# Changes to an antibody Fv against a Burkholderiales carboxyltransferase domain-containing protein

The starting design is an antibody Fv that sits across a helix and neighbouring loops of a carboxyltransferase domain-containing protein from Burkholderiales. All structures and binding outcomes here are computed, and none comes from an experiment.

Target: MNAPAVPRLHALGDAALLCELPPPATLAAQQRIWALAREAGAWPDVQEVLPGMNNLTLLFDPQQVDAGELELRVL

Starting design: VH: QVQLQQSGAELARPGASVKLSCKASGYNFIRIEFQWLKQRPGQGLEWIGAIILYTGKIKFTQKFKDKATLTADKSSTTAYMQLSSLASEDSAVYYCARTDVTDYEFEYWGQGTTLTVSS VL: QAVVTQESALTTSPGETVTLTCRSSTGAVTAKNYANWVQEKPDHLFTGLIGGTSNRLPGVPARFSGSLIGDKAALIITGAQTEDEAIYFCALYINKLWVFGGGTKLTVL

Backbone model:
């Protein structure tokens, strides 16, 4: 098993943050995505968490938090 | 263990400027946010503003937007607050506190810096 | 401009349970406000007690707890001790800005 890859983070406008793991999509990588989704879903300033294959999208209220702060939390 | 060390007492004349410092020691500065507060004698705490060390992002209460300038130095893990155009109402004890952008907890406090503005 | 309101003073006795409250002028206090409780003891000694509404900070005695009660944040001291005599500040995160209450002076007789 390889060491965990570092996610890449992309702000999508001012109200969404995309978190991607590098390919290939593995079960271990997908389990990391699901774990991050559970953690971020508990953050009061995150509105919605959308897990996908090898990625995660966070939707948030830009009046509660900035994308830059959420990036620091994910890292 | 994280500790916050603030700069020493300041005596200034009206119209002058001063620069206060707050040095954090210890751990994990990627998420550090320095908070600045003012306490006048016999009064409660008034939040001035904050700076995220890693990004330099600043927040201010509107009242202090033109009074205070916040900066930070990543290499020394030190935050600075410059107060300009000093007046008697700026005489107070100024505190720094440290939070983490993950949890927003006011866990660590500096010892305070007393500023006296006298004519 | 948001205002955070606390009781100005409370008196309790050793061994009693006392509750301090924290109200926001902007509406009900929720988890989004990240309520914090901070203790000030003589000579301007500030210690964080509670953050994120209910999370007890490291080293804080177990008698201190935080919660939401109705529309307010609350600090509960279960079994107050004489050394708990202090000023307690509440801070709420409102629209990306911190707002501190005026503080509650707790007397333990």
């Amino acid at each position: 098993m390889n060491a965990p890859a570092v996610p890449r983070l992309h702000a999508l406008g001012d109200a969404a943050l995309l978190c991607e793991l590098p390919p290939p999509a593995t079960l271990a990588a997908q389990q990391r995505i699901w774990a991050l989704a559970r953690e971020a879903g508990a953050w009061p300033d995150v509105q919605e968490v959308l897990p996908g294959m090898n990625n995660l999208t966070l939707l948030f209220d830009p009046q509660q938090v900035d994308a830059g702060e959420l990036e620091l939390r994910v890292l | 263990q994280v500790q916050l060390q603030q700069s020493g007492a300041e005596l200034a004349r009206p119209g002058a400027s001063v620069k206060l410092s707050c040095k954090a020691s210890g751990y994990n500065f990627i998420r550090i946010e320095f908070q600045w507060l003012k306490q006048r004698p016999g009064q409660g705490l008034e939040w001035i503003g904050a700076i995220i060390l890693y990004t330099g992002k600043i927040k201010f209460t509107q009242k202090f937007k033109d009074k205070a300038t916040l900066t930070a130095d990543k290499s020394s893990t030190t935050a600075y607050m410059q107060l300009s155009s000093l007046a008697s109402e700026d005489s107070a004890v100024y505190y720094c506190a440290r939070t983490d952008v993950t949890d927003y907890e006011f866990e660590y406090w500096g010892q305070g810096t007393t500023l006296t503005v006298s004519s | 401009q948001a205002v955070v309101t606390q009781e100005s003073a409370l008196t309790t006795s050793p061994g009693e349970t006392v509750t301090l409250t924290c109200r926001s002028s902007t509406g009900a206090v929720t988890a989004k406000n990240y309520a914090n409780w901070v203790q000030e003891k003589p000579d301007h000694l500030f210690t964080g007690l509670i953050g994120g509404t209910s999370n007890r900070l490291p080293g804080v005695p177990a008698r201190f707890s935080g919660s939401l009660i109705g529309d307010k944040a609350a600090l509960i001291i279960t079994g107050a001790q004489t050394e708990d005599e202090a000023i307690y500040f509440c801070a709420l995160y409102i629209n990306k800005l911190w707002v501190f209450g005026g503080g509650t002076k707790l007397t333990v007789l």

Numbering is sequential along each chain. Binder residues are marked VH or VL, and unmarked residues belong to the target.

VH covers the helix. Glu69 forms a salt bridge with VH Lys59 and a hydrogen bond with VH Tyr104, touches VH Ile52, and lies near the like charge of VH Glu33. VH Ile30, VH Tyr54 and VH Val101 surround Leu72, while VH Arg31 bonds to the backbone of Leu72 and Leu75. VL covers the loops, with VL Tyr34 at Pro44 and Asp45 and VL Lys96 running from Pro62 to Asp66.

1. VH Y104G is predicted to diminish binding greatly. Glycine has neither the ring nor the hydroxyl that bonds to Glu69, and it makes the loop more flexible. The mutant cannot be placed reliably on the target, so these causes are inferred.

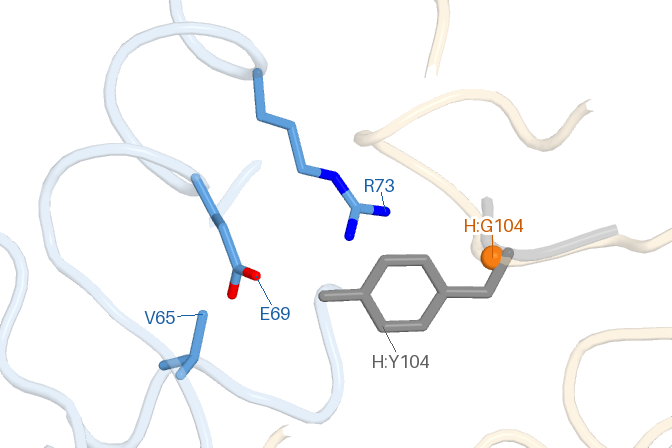
VH Y104G is shown with Val65, Glu69 and Arg73, with the old side chain gray, the new residue orange and target residues blue. Here and below, any dashes link polar atoms that lie close in one sampled model; the description keeps to bonds found in a majority of the models.

2. VH K59N+V101D sharply diminishes predicted binding. Asparagine cannot keep the salt bridge to Glu69, and aspartate puts a charge where valine rests against the nonpolar Leu72. Either could be responsible, and the new pose is uncertain.

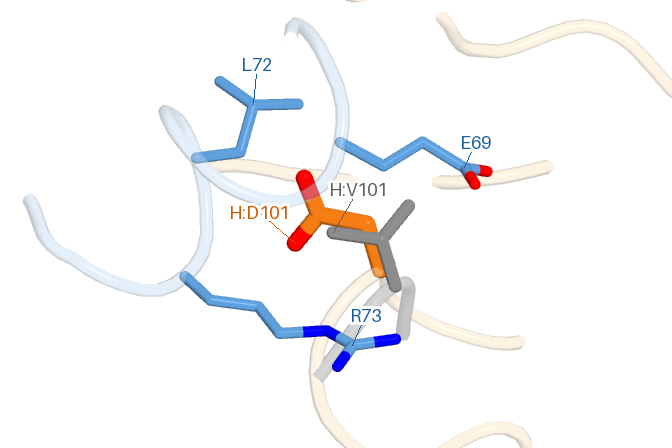
VH V101D is overlaid on the earlier pose beside Glu69, Leu72 and Arg73.

3. VH I52F + VL Y34F is predicted to diminish binding. The first change adds bulk beside Glu69, and the second removes the hydroxyl available to Asp45. No dependable pose emerges, and the two effects cannot be separated.

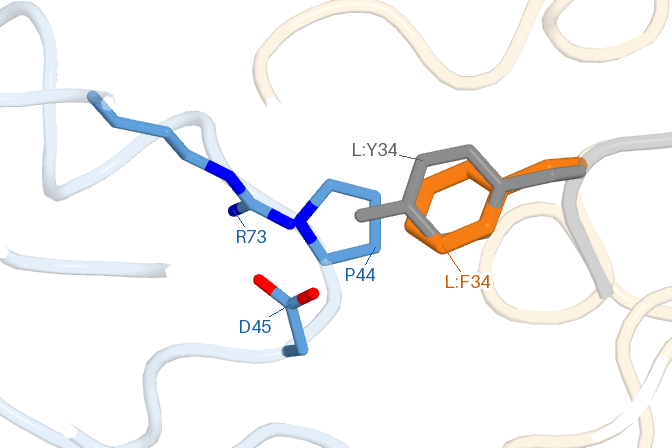
VL Y34F is overlaid on the earlier pose beside Pro44, Asp45 and Arg73.

4. With VH Y104L, predicted binding diminishes. Leucine keeps some bulk but cannot donate a hydrogen bond to Glu69, a plausible cause, although the mutant's placement is unresolved.

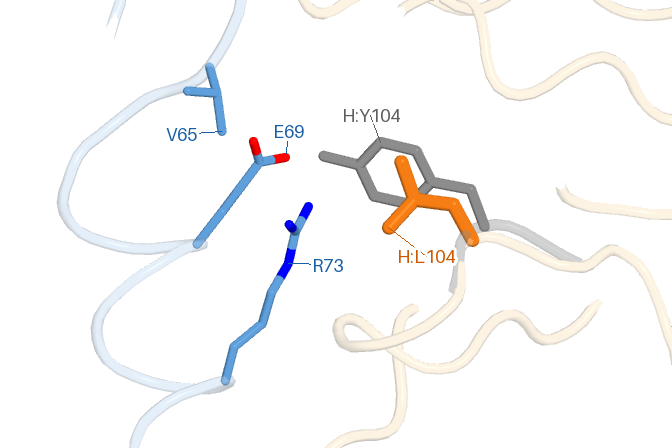
VH Y104L is shown with Val65, Glu69 and Arg73.

5. VH K59D + VL Y34N is expected to diminish binding greatly. An acid replaces the lysine paired with Glu69, and a small amide replaces the ring on Pro44. Repulsion and lost packing may both contribute, but the modelled position is too uncertain to tell.

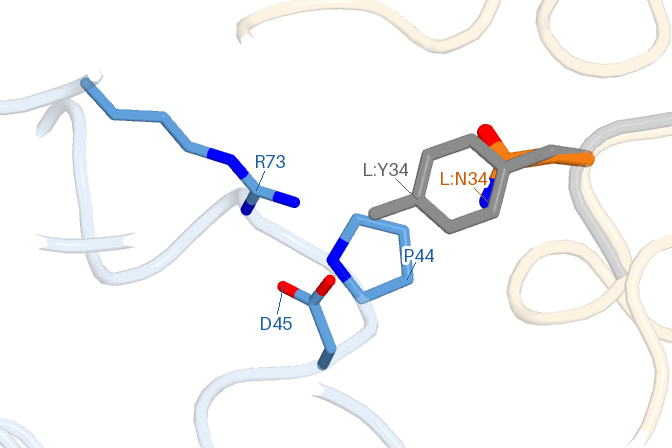
VL Y34N is overlaid on the earlier pose near Pro44, Asp45 and Arg73.

6. VH Y104W diminishes predicted binding, so the starting design remains the working design. The pose is again doubtful. A large aromatic ring appears insufficient, perhaps because the indole NH cannot reach Glu69 as the tyrosine hydroxyl does.

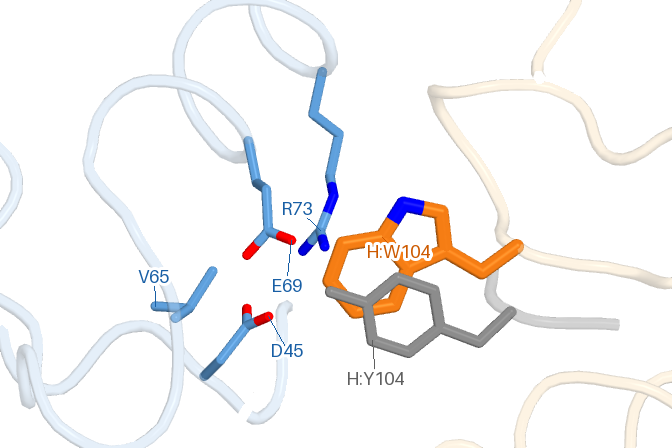
VH Y104W is shown with Asp45, Val65, Glu69 and Arg73.

7. VH Y104K + VL N95K is predicted to boost binding and becomes the working design. VH Lys104 replaces the hydrogen bond to Glu69 with a salt bridge. VL Asn95 only grazes Qln63's position at the loop, whereas VL Lys95 makes a backbone hydrogen bond to Gln64. Elsewhere, VH Thr102 settles against Arg73 and VH Arg31 loses its bonds to the target backbone. Charge pairing is a likely benefit, but neither change is tested alone.

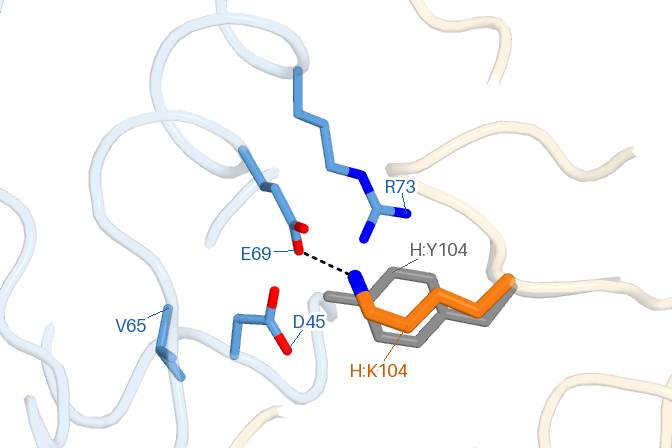
VH Y104K is shown with Asp45, Val65, Glu69 and Arg73.

8. VH D103T leaves predicted binding about level and is not kept. Neither side chain holds a steady contact. VH Val101 regains a backbone bond to Arg73 while VL Tyr93 and VL Lys95 lose theirs to Gln64, shifts that may offset each other.

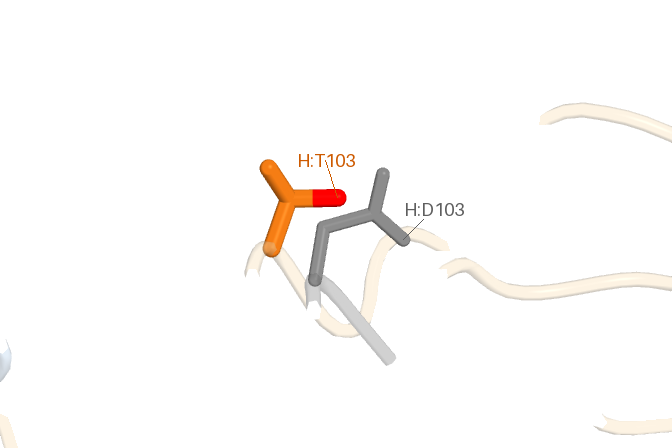
VH D103T is shown with no target residue in range.

9. VH F29S boosts predicted binding and is carried forward. Neither residue engages the target consistently, but nearby VH Arg31 now lies against Arg73 and bonds to the backbone of Leu72 and Arg73. VL Tyr93 and VL Lys95 lose their bonds to Gln64. The benefit is probably indirect, through a repositioned first VH loop.

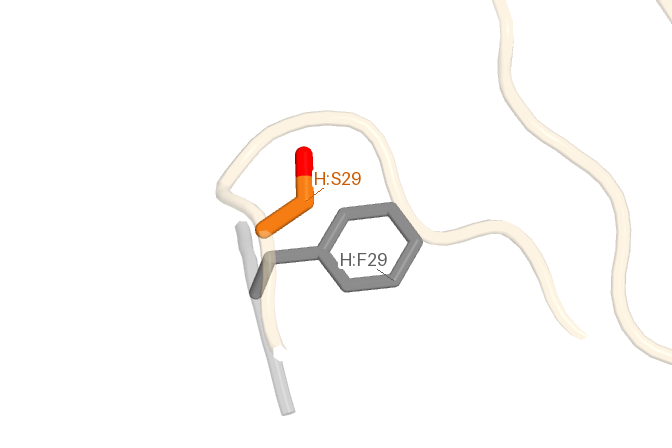
VH F29S is shown with no target residue nearby.

10. VH I32L+D103T has little effect on predicted binding, and the working design stands. Both positions lack steady target contacts before and after, consistent with that result.

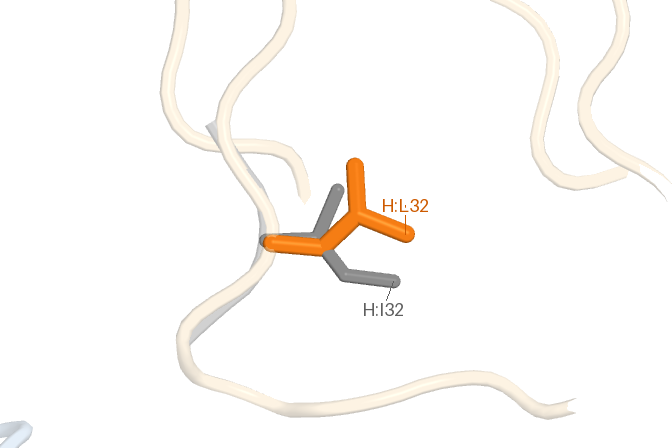
VH I32L is shown with no target residue close enough to draw.

11. VH I30Y + VL A31F+K32I leaves predicted binding essentially unchanged and is set aside. VH Tyr30 largely gives up isoleucine's packing on Leu72, while VL Phe31 still rests on Pro44. VL Ile32 packs against Asp45 and Gln64 instead of Pro44 and keeps the backbone bond to Gln64. The gains and losses may cancel.

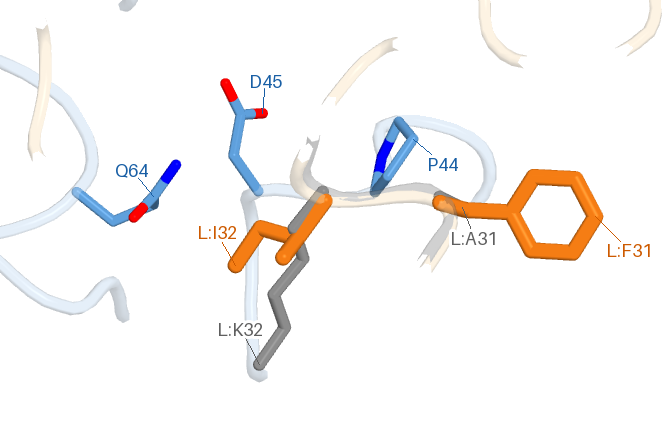
VL A31F+K32I is shown with Pro44, Asp45 and Gln64.

12. With VL Y93F, predicted binding holds about steady, and the change is not adopted. The tyrosine's hydrogen bond to Glu69 disappears, while VL Phe93 and VL Lys95 gain backbone bonds to Gln64. This hydroxyl seems dispensable, possibly because Glu69 has other partners.

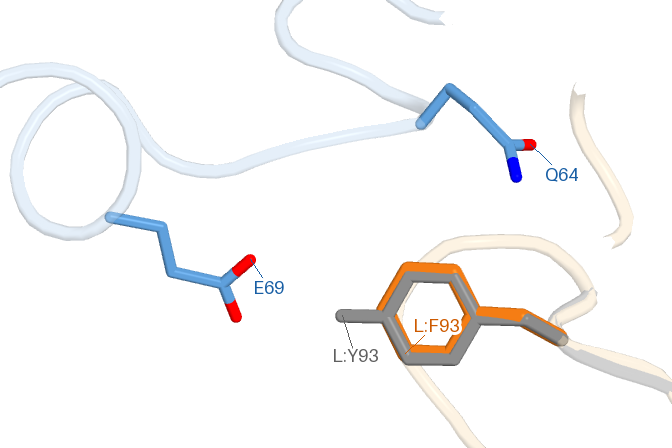
VL Y93F is shown with Gln64 and Glu69.

13. VH I30V+T102S is predicted to diminish binding. Each side chain loses one carbon: VH Val30 scarcely reaches Leu72, and VH Ser102 keeps contact with Arg73 but not Trp43. VH Arg31 also lets go of Arg73. Looser packing is a likely cause, though the share of each change is unknown.

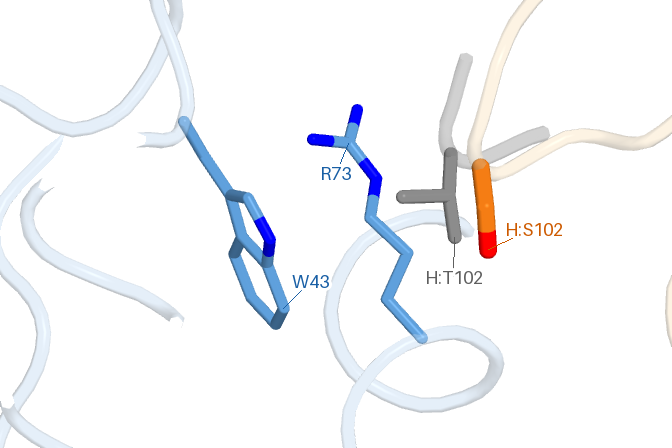
VH T102S is shown with Trp43 and Arg73.

14. VH I32L+L53P+I58T is predicted to boost binding, and all three changes enter the working design. None of these positions touches the target steadily, before or after. VH Lys59 loses a salt bridge to Asp66 and VH Val101 leaves Leu72, so the contacts do not explain the gain.

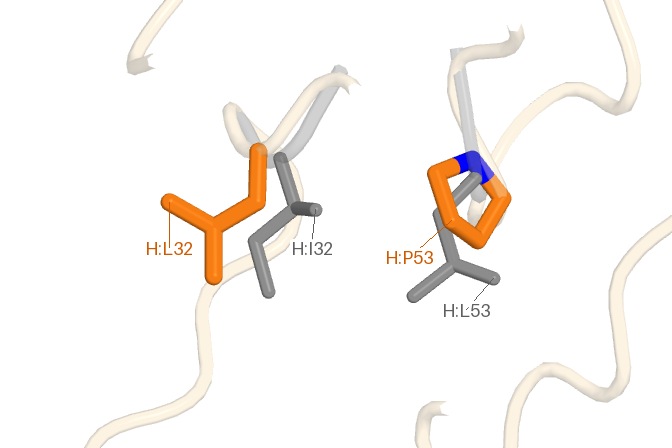
VH I32L+L53P is shown with no target residue in range.

15. VH K104R boosts predicted binding and is retained. Lysine pairs only with Glu69, whereas arginine bridges both Glu69 and Asp45. Its longer, branched end probably suits the space between these acids, despite the like charge of Arg73 near either residue. VL Tyr34 also gains a hydrogen bond to Arg73, and VH Ile52 returns to Glu69.

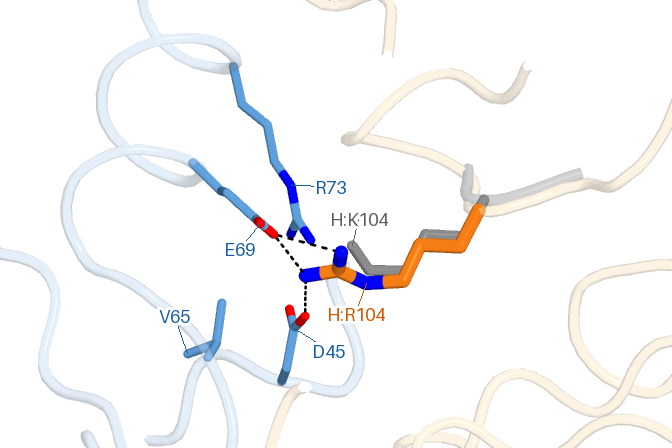
VH K104R is shown with Asp45, Val65, Glu69 and Arg73.

16. VH V101R is predicted to diminish binding greatly. Arginine lies against Glu69 and Leu72 but lacks valine's backbone bond to Arg73. VH Ile30, VH Ile52 and VH Thr55 all lose Leu72, suggesting that the long, charged side chain disrupts the packing around it.

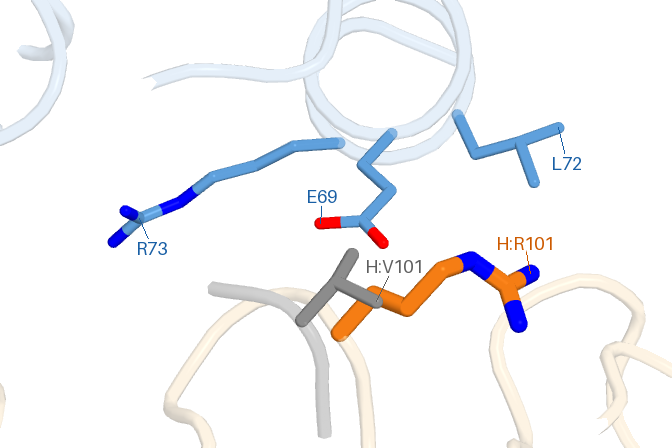
VH V101R is shown with Glu69, Leu72 and Arg73.

17. With VL Y34L, predicted binding diminishes sharply. Tyrosine rests on Pro44 and Asp45 and hydrogen-bonds to Asp45 and Arg73, while leucine merely brushes Pro44. A shorter, nonpolar side chain apparently cannot serve this partly charged patch.

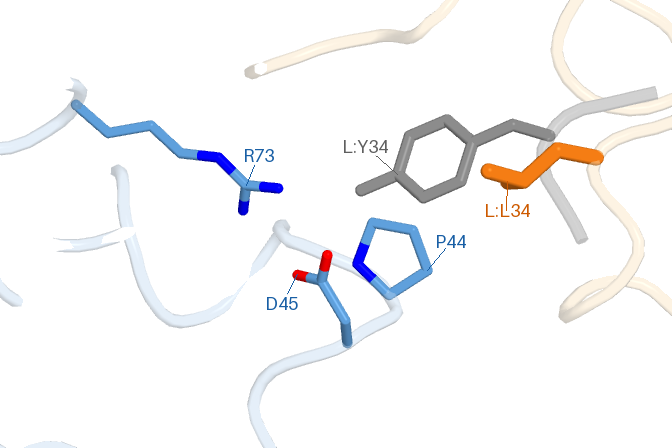
VL Y34L is shown with Pro44, Asp45 and Arg73.

18. VL Y34S is also predicted to diminish binding greatly. Serine has a hydroxyl but keeps no lasting target contact. The tyrosine ring probably both supplies packing and carries its hydroxyl out to Asp45 and Arg73.

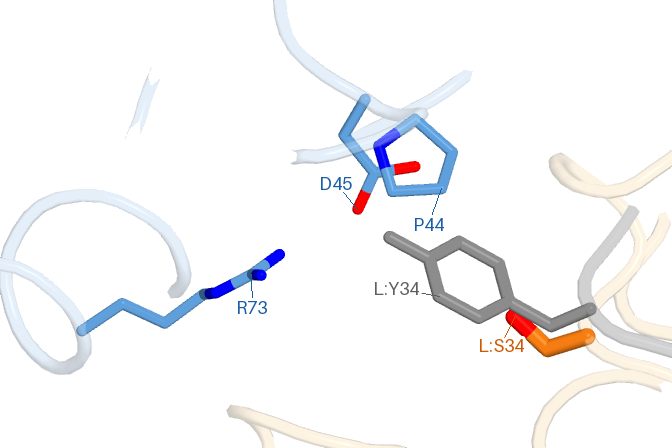
VL Y34S is shown with Pro44, Asp45 and Arg73.

The best design overall is mutant 15, which differs from the start by VH F29S+I32L+L53P+I58T+Y104R and VL N95K. Its predicted binding is far better than that of the starting design, and its interface is modelled with confidence.

Final design: VH: QVQLQQSGAELARPGASVKLSCKASGYNSIRLEFQWLKQRPGQGLEWIGAIIPYTGKTKFTQKFKDKATLTADKSSTTAYMQLSSLASEDSAVYYCARTDVTDREFEYWGQGTTLTVSS VL: QAVVTQESALTTSPGETVTLTCRSSTGAVTAKNYANWVQEKPDHLFTGLIGGTSNRLPGVPARFSGSLIGDKAALIITGAQTEDEAIYFCALYIKKLWVFGGGTKLTVL

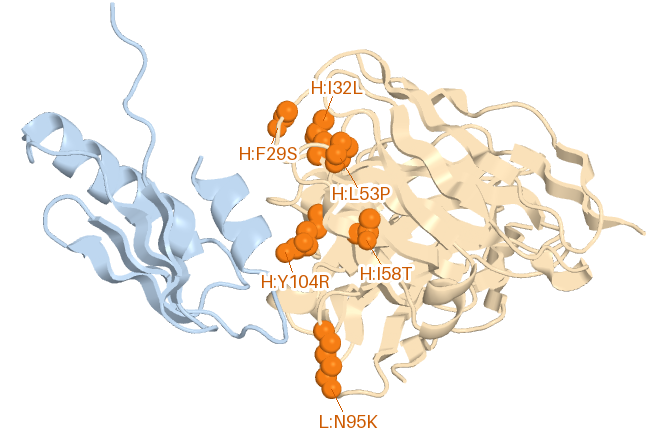
The final complex is shown with the target pale blue, the binder pale orange and side chains that differ from the start as orange spheres.

Against this target, the predictions favor positive side chains facing the acids: arginine at VH 104 between Asp45 and Glu69, with VH Lys59 retained at Glu69. VL Lys96 pairs with Asp66, although no mutant tests it. They favor tyrosine at VL 34, which combines packing on Pro44 with hydrogen bonding, and they favor keeping VH Ile30, VH Ile52, VH Val101 and VH Thr102 fitted against Glu69, Leu72 and Arg73. Changes outside the contact surface, such as VH F29S, can also help.

The predictions argue against glycine, leucine or tryptophan at VH 104, smaller residues at VL 34 and a charge at VH 101. On the less certain evidence of paired changes, they also discourage removing the charge of VH Lys59 or trimming VH Ile30 and VH Thr102.